The starting design is a 65-residue minibinder that finds no reliable resting place on its target, a spore coat U domain-containing protein from Gammaproteobacteria. Every structure and effect described here is computed, and none is measured.

Target: MKAILRWASGLLLALTGLVMTAAAQAASCQVSASGVNFGSFSPLTLDFVDSTGNITVNCTDVVGYSIALSAGNGSYSLRSMIFGTQTLEYNLYLDAAYQQVWGDDSSGNNNVVTAANPVDGQNYVHTIYGRIPLSSSRGNQVGTYTDTISIIVNY

Starting binder: MDDDQDRDRRRARLVLRNWVRREFGSGAEVESDDNSYRFRYVDDDGREYDFFLIRLTASADAVER

Predicted structure:
Amino acid sequence: MKAILRWASGLLLALTGLVMTAAAQAASCQVSASGVNFGSFSPLTLDFVDSTGNITVNCTDVVGYSIALSAGNGSYSLRSMIFGTQTLEYNLYLDAAYQQVWGDDSSGNNNVVTAANPVDGQNYVHTIYGRIPLSSSRGNQVGTYTDTISIIVNY
Amino acid sequence: MDDDQDRDRRRARLVLRNWVRREFGSGAEVESDDNSYRFRYVDDDGREYDFFLIRLTASADAVER
């Protein structure tokens, strides 16, 4: 027996030099995303403020995937961006009618995006629809409001 | 700074690990690599699921006339 641990017990390292990199011999995906930038707005404006962002998924040997978003600040029913102690309400949707909240399907009122049988090596772009809703309290301080959302792609 | 980014990545991994275990049970195994927040779960049937985590920023600039 070699002084090194038996390769069979050491995750069969003798088979590939890719074991250390966890190079996928099975399904793999690469994911990138833009932000959702609502731009500049007046706190005195009472209209919706809408924007979009993109999530791009490229997979190999995947039969399907789902995309969940974390709640960020606030909740899936109403997210918030933060500037100091000030908040700015918003939400993220998977549809252009702003009806289906993009979340993690953990409650009955939020959803995930799903895709079946993606073509190996092809980019798939999923649009995030963002909306700052009408608010009777839109007296926000001047400043930059932000929120950080985790994107979880399950494949 | 590199240190801030590394700390942020470590925190994100812990958040994702806790989320995966809450959603898929205590038996979920989570692995990650240096260049992505890739995590893996194997269910009771032996089916492997991979998770890829990245983050996006939602932002808005409130301005006055």
């Amino acid at each position: 027996m070699k002084a090194i641990l038996r390769w069979a017990s050491g995750l069969l390292l003798a088979l590939t030099g890719l074991v250390m990199t966890a190079a996928a011999q099975a399904a793999s995906c690469q994911v990138s995303a833009s932000g959702v930038n609502f731009g500049s707005f007046s706190p005195l404006t009472l209209d919706f403020v809408d924007s979009t962002g993109n999530i791009t998924v490229n997979c190999t040997d995947v039969v399907g995937y789902s995309i969940a978003l974390s709640a960020g600040n606030g909740s899936y029913s109403l997210r918030s961006m933060i500037f100091g102690t000030q908040t700015l309400e918003y939400n993220l949707y998977l549809d252009a009618a702003y009806q289906q909240v993009w979340g993690d399907d953990s409650s009955g009122n939020n959803n995930v995006v799903t895709a079946a049988n993606p073509v190996d090596g092809q980019n798939y772009v999923h649009t995030i629809y963002g909306r700052i809703p009408l608010s009777s309290s839109r007296g926000n301080q001047v400043g930059t409001y932000t929120d950080t959302i985790s994107i979880i792609v399950n494949y | 700074m590199d240190d801030d980014q590394d700390r942020d990545r470590r925190r994100a991994r812990l958040v994702l690990r806790n989320w995966v275990r809450r959603e898929f049970g205590s038996g979920a195994e989570v692995e990650s690599d240096d260049n992505s927040y890739r995590f893996r779960y194997v269910d009771d049937d032996g089916r492997e699921y991979d998770f890829f985590l990245i983050r996006l920023t939602a932002s808005a600039d409130a301005v006055e006339r």

Changes are always made to the binder, and each design is compared with the template, the best design up to that point.

What does Asp50→Arg + Ala58→Val do in the binder's second strand?

Prediction: Binding is much stronger, and this becomes the template. The strand now pairs with the target's backbone. Arg50 hydrogen-bonds to target Asn154 and Tyr155, while Val58 nestles among target Val36, Phe38, Met81 and Tyr90, a greasy patch suited to a branched hydrocarbon. Either change could be responsible.

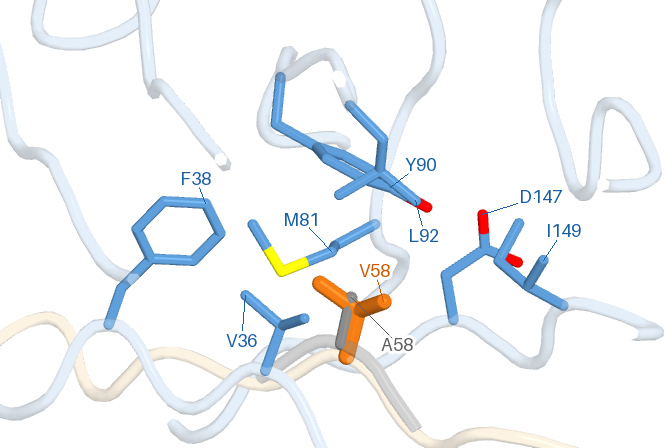
Ala58→Val near target Val36, Phe38, Met81 and Tyr90, with the old side chain gray, the new one orange and target residues blue. These views use one predicted model apiece and draw its polar contacts as dashes; the text counts only contacts that most of the models share.

How does Trp19→Tyr + Asp61→Pro fare, in the first helix and second strand?

Prediction: This is expected to be a weaker binder. Neither residue at position 19 holds a steady contact. Proline lacks a backbone NH, and Pro61 loses aspartate's hydrogen bonds to target Gly39 and Thr144, so disrupted strand pairing is a plausible cause.

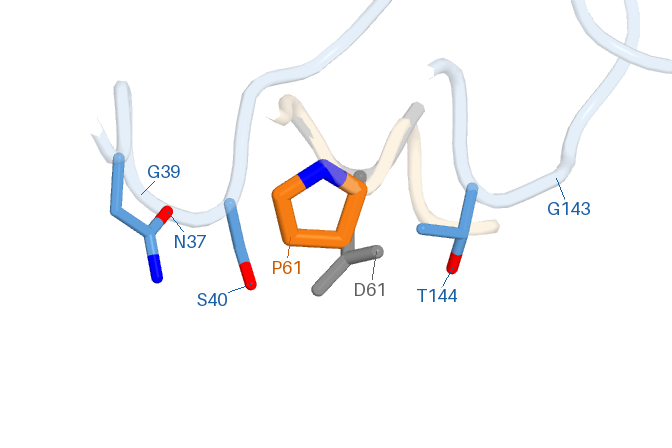
Asp61→Pro beside target Gly39, Ser40 and Thr144.

What about Glu29→Gln + Arg50→Ala?

Prediction: Binding weakens. Loop position 29 has no lasting contact either way. Ala50 still pairs with target Tyr155 but no longer reaches target Ala27 or Asn154, suggesting that a long side chain helps at this end of the strand.

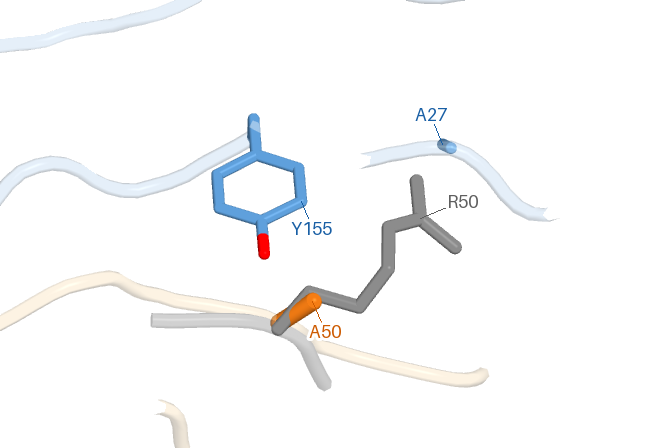
Arg50→Ala with target Ala27 and Tyr155.

Does Arg17→Ala + Ile54→Met make a difference?

Prediction: Binding is about the same, so the template stays. The helix gives up Arg17's salt bridge to target Asp104. Met54, also hydrophobic, takes over isoleucine's contacts with target Val31, Ser32, Ala33 and Ile151.

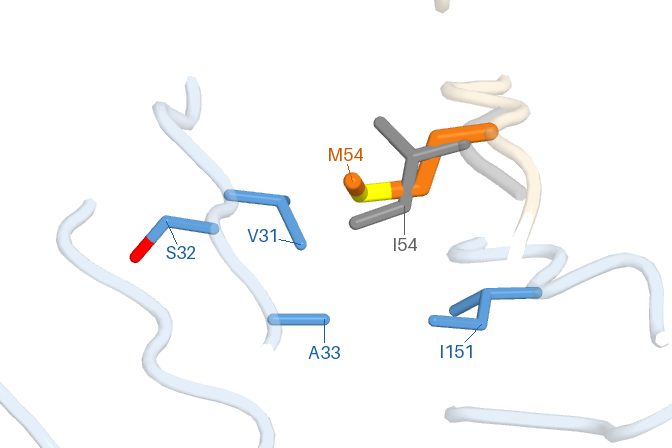
Ile54→Met among target Val31, Ser32, Ala33 and Ile151.

What follows from Arg10→Ser + Glu29→Asp?

Prediction: Binding is essentially unchanged. Arg10, in the helix, only grazed target Asp105, and neither new residue engages the target steadily, so little seems to be at stake.

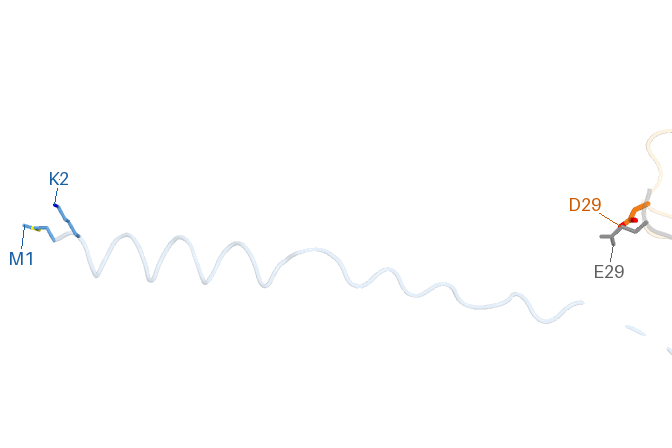
Glu29→Asp with target Met1 and Lys2.

How does the second strand take Leu56→Lys + Ala60→Leu?

Prediction: Binding is far weaker, and the binder no longer docks reliably. Leu56 lay against target Ile149 and Ile151, and Ala60 against target Phe38, Phe41 and Met81. Burying lysine's charge could be costly, as could crowding leucine into an alanine-sized space.

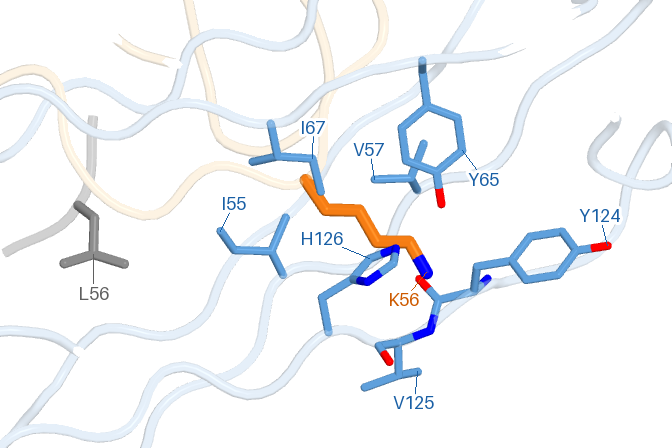
Leu56→Lys, overlaid on the earlier design's pose, near target Ile55, Val57, Tyr65 and Ile67.

Staying in that strand, what of Phe51→Gln + Asp61→Ile?

Prediction: Binding holds level. Gln51 hydrogen-bonds to target Asn154, which phenylalanine simply leaned against. Ile61 loses the contacts with target Ser40 and Thr144 but keeps the backbone bonds to target Gly39 and Phe41, which may matter more.

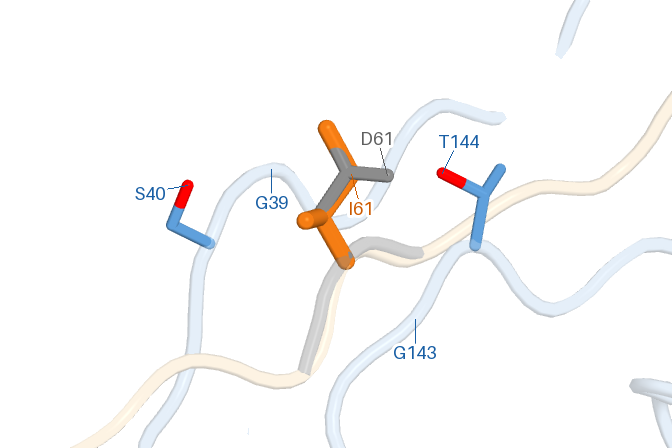
Asp61→Ile beside target Gly39, Ser40 and Thr144.

And Ala12→Lys + Asp61→Gln?

Prediction: There is no appreciable change. Helix position 12 loses a faint touch on target Asn154. Gln61 preserves the same backbone pairing as isoleucine, so this position appears to accept both polar and greasy side chains.

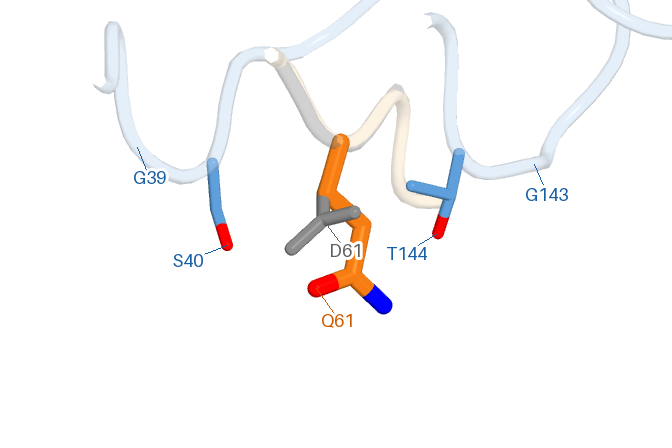
Asp61→Gln beside target Gly39, Ser40 and Thr144.

What happens with Ala12→Val + Ala62→Trp?

Prediction: A weaker binder is expected. Val12 makes no steady contact. Trp62 keeps alanine's neighbors, target Phe41, Pro43 and Tyr145, and adds others including Leu88 and Val142, but binder Ala60 loses touch with target Phe41. The large ring may unseat the strand, though valine could also contribute.

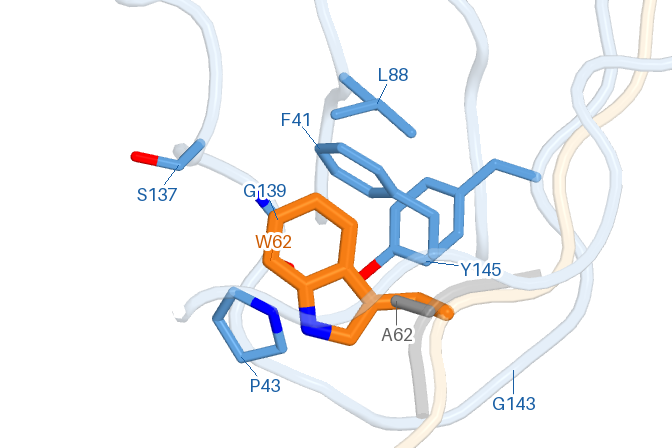
Ala62→Trp among target Phe41, Pro43, Leu88 and Tyr145.

Where does Glu29→Pro + Thr57→Gly lead?

Prediction: Binding stays much as it was. Loop position 29 still has no steady partner. Thr57 bonded to target Val36 through its backbone, which glycine can do without a side chain.

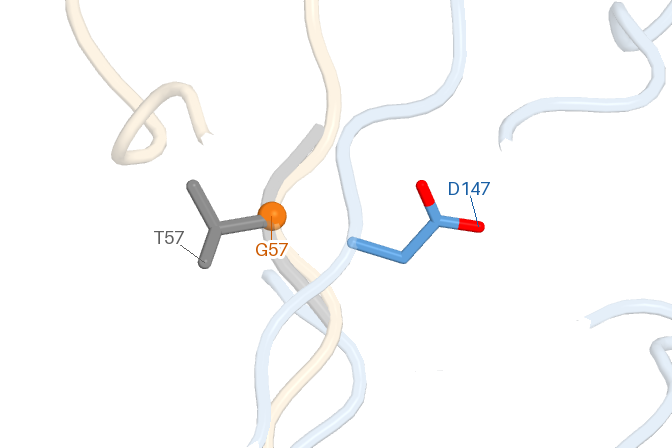
Thr57→Gly near target Asp147.

What is the effect of Leu16→Phe + Arg55→Tyr + Ser59→Thr + Arg65→Asn?

Prediction: The design is on a par with the template. Phe16 drops leucine's contact between the helix and target Ile152. In the strand, Tyr55 still meets target Thr148, and Thr59 still pairs with target Val36 and Phe38. The terminal Asn65, like arginine, just brushes target Ser42.

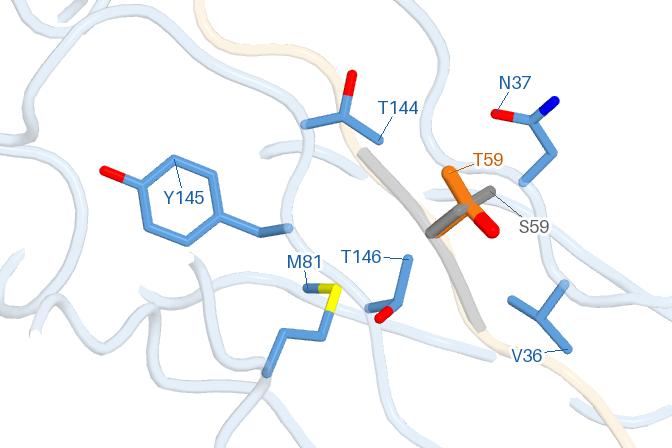
Ser59→Thr near target Val36, Asn37 and Thr146.

How does Trp19→Tyr + Ala62→Leu compare?

Prediction: Binding is much stronger, making this the new template. Tyr19 now rests against target Ala68, Asp104 and Ile152, and binder Arg22 also reaches target Asp104. Leu62 keeps alanine's contacts and adds target Asn140, perhaps filling the hydrophobic site without tryptophan's bulk. Tyr19 had no steady contact when paired with Pro61, so its role seems to depend on context, and neither change can claim sole credit.

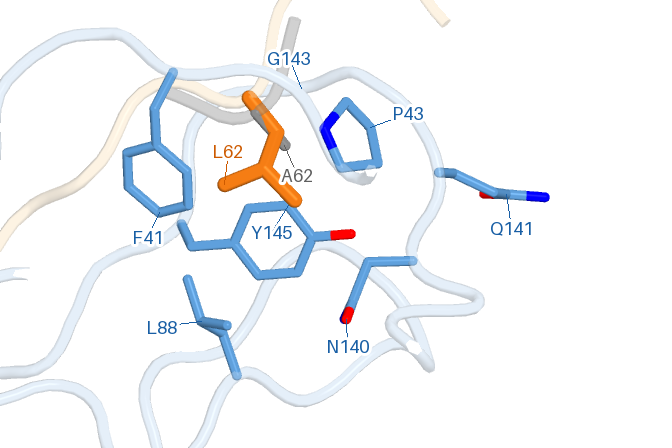
Ala62→Leu among target Phe41, Pro43, Asn140 and Tyr145.

On this template, what does Ala12→Val + Asp61→Pro do?

Prediction: Binding falls sharply. Pro61 again forfeits the bonds to target Gly39 and Thr144. Val12 loses a light touch on target Ser150, and the helix's Val15 and Leu16 lose contacts too. Interrupted pairing is a likely factor, but both changes have appeared only in designs predicted to be weaker.

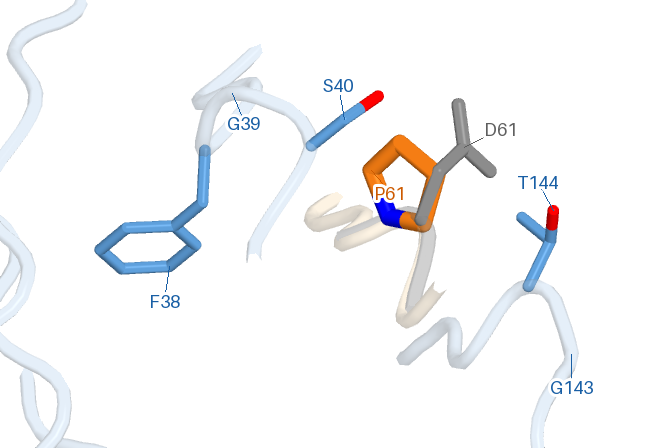
Asp61→Pro near target Phe38, Gly39, Ser40 and Thr144.

What comes of Ala12→Gly + Arg38→Asn + Phe52→Pro + Glu64→Leu?

Prediction: This is expected to be a far weaker binder. Pro52 loses phenylalanine's packing against target Cys29, Gln30 and Val31 and its backbone bond to target Val153. Asn38, in the first strand, loses arginine's hydrogen bonds to target Cys29 and Gln30. Gly12 still skims target Ser150, and Leu64 lies against target Pro43 and Val142. The strand probably peels away near position 52, where Arg50 also lets go of target Tyr155.

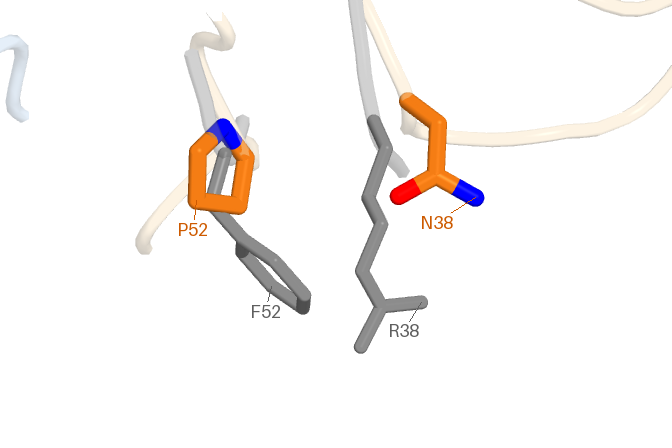
Phe52→Pro and Arg38→Asn, with the old binder overlaid on the new pose and no target residue close enough to draw.

How about Asp8→Asn + Leu53→Phe + Arg55→Pro + Leu56→Thr?

Prediction: Binding is much weaker. Asn8 loses a marginal contact with target Thr148, while Phe53 settles against target Ser150 and Ile152. Pro55 only grazes Thr148, where arginine packed. Thr56 keeps target Ile149 and Ile151 as neighbors and hydrogen-bonds to target Gly35. Several helix contacts vanish. Proline may distort the strand, and threonine may suit those greasy neighbors less than leucine does.

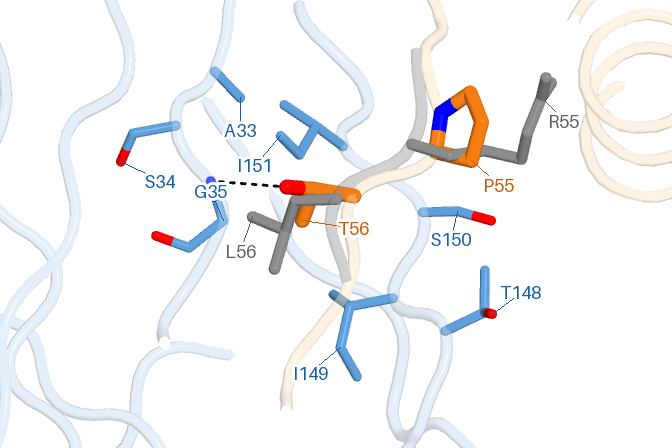
Leu56→Thr and Arg55→Pro near target Gly35, Thr148, Ile149 and Ile151.

What does Val15→Asp + Ser26→Thr + Tyr49→His + Arg65→Gln bring?

Prediction: Binding is stronger, and the design becomes the template. In the helix, Val15 merely touched target Ser70 and Ser150, whereas Asp15's carboxylate hydrogen-bonds to both. Gln65 gains contact with target Ser42, while positions 26 and 49 remain unengaged. Matching a polar residue to the serines is a plausible explanation, though it was not tested alone.

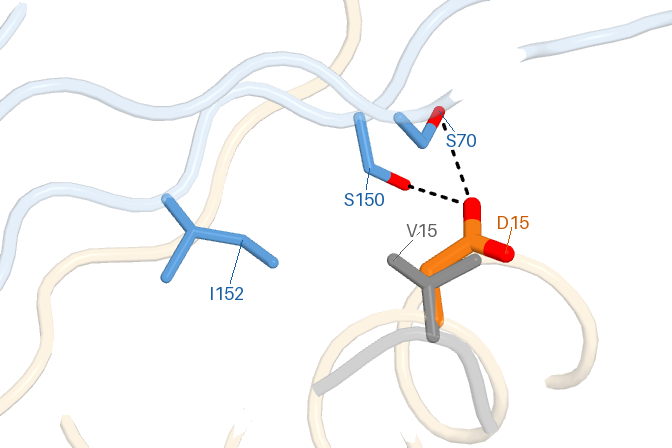
Val15→Asp with target Ser70, Ser150 and Ile152.

That design is the best overall, with predicted binding far stronger than at the start and a confidently modelled interface. It carries Val15→Asp + Trp19→Tyr + Ser26→Thr + Tyr49→His + Asp50→Arg + Ala58→Val + Ala62→Leu + Arg65→Gln.

Final binder: MDDDQDRDRRRARLDLRNYVRREFGTGAEVESDDNSYRFRYVDDDGREHRFFLIRLTVSADLVEQ

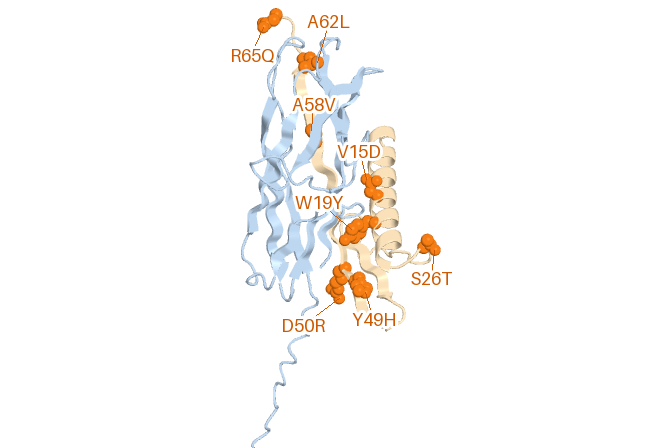
The final complex, with the target pale blue, the binder pale orange and side chains that differ from the start as orange spheres.

So what does this target want from a binder?

The predictions favor a long strand, binder positions 50 to 62, that pairs with the target's backbone along Gly143 to Tyr155 and Val36 to Phe41. Its even positions carry most of the packing: a long arginine at 50, phenylalanine at 52, isoleucine or methionine at 54, leucine at 56, valine at 58, a small alanine at 60 and leucine at 62. Positions 51, 57, 59 and 61 accept more variety, provided the backbone bonds survive. Alongside, the favored helix offers Asp15 to the target's serines, Tyr19 to target Ala68 and Ile152, and Arg22 to target Asp104.

The predictions argue against proline within the strand, charged or polar residues at 56, extra bulk at 60 and tryptophan at 62, although each of these warnings comes from changes made in combination.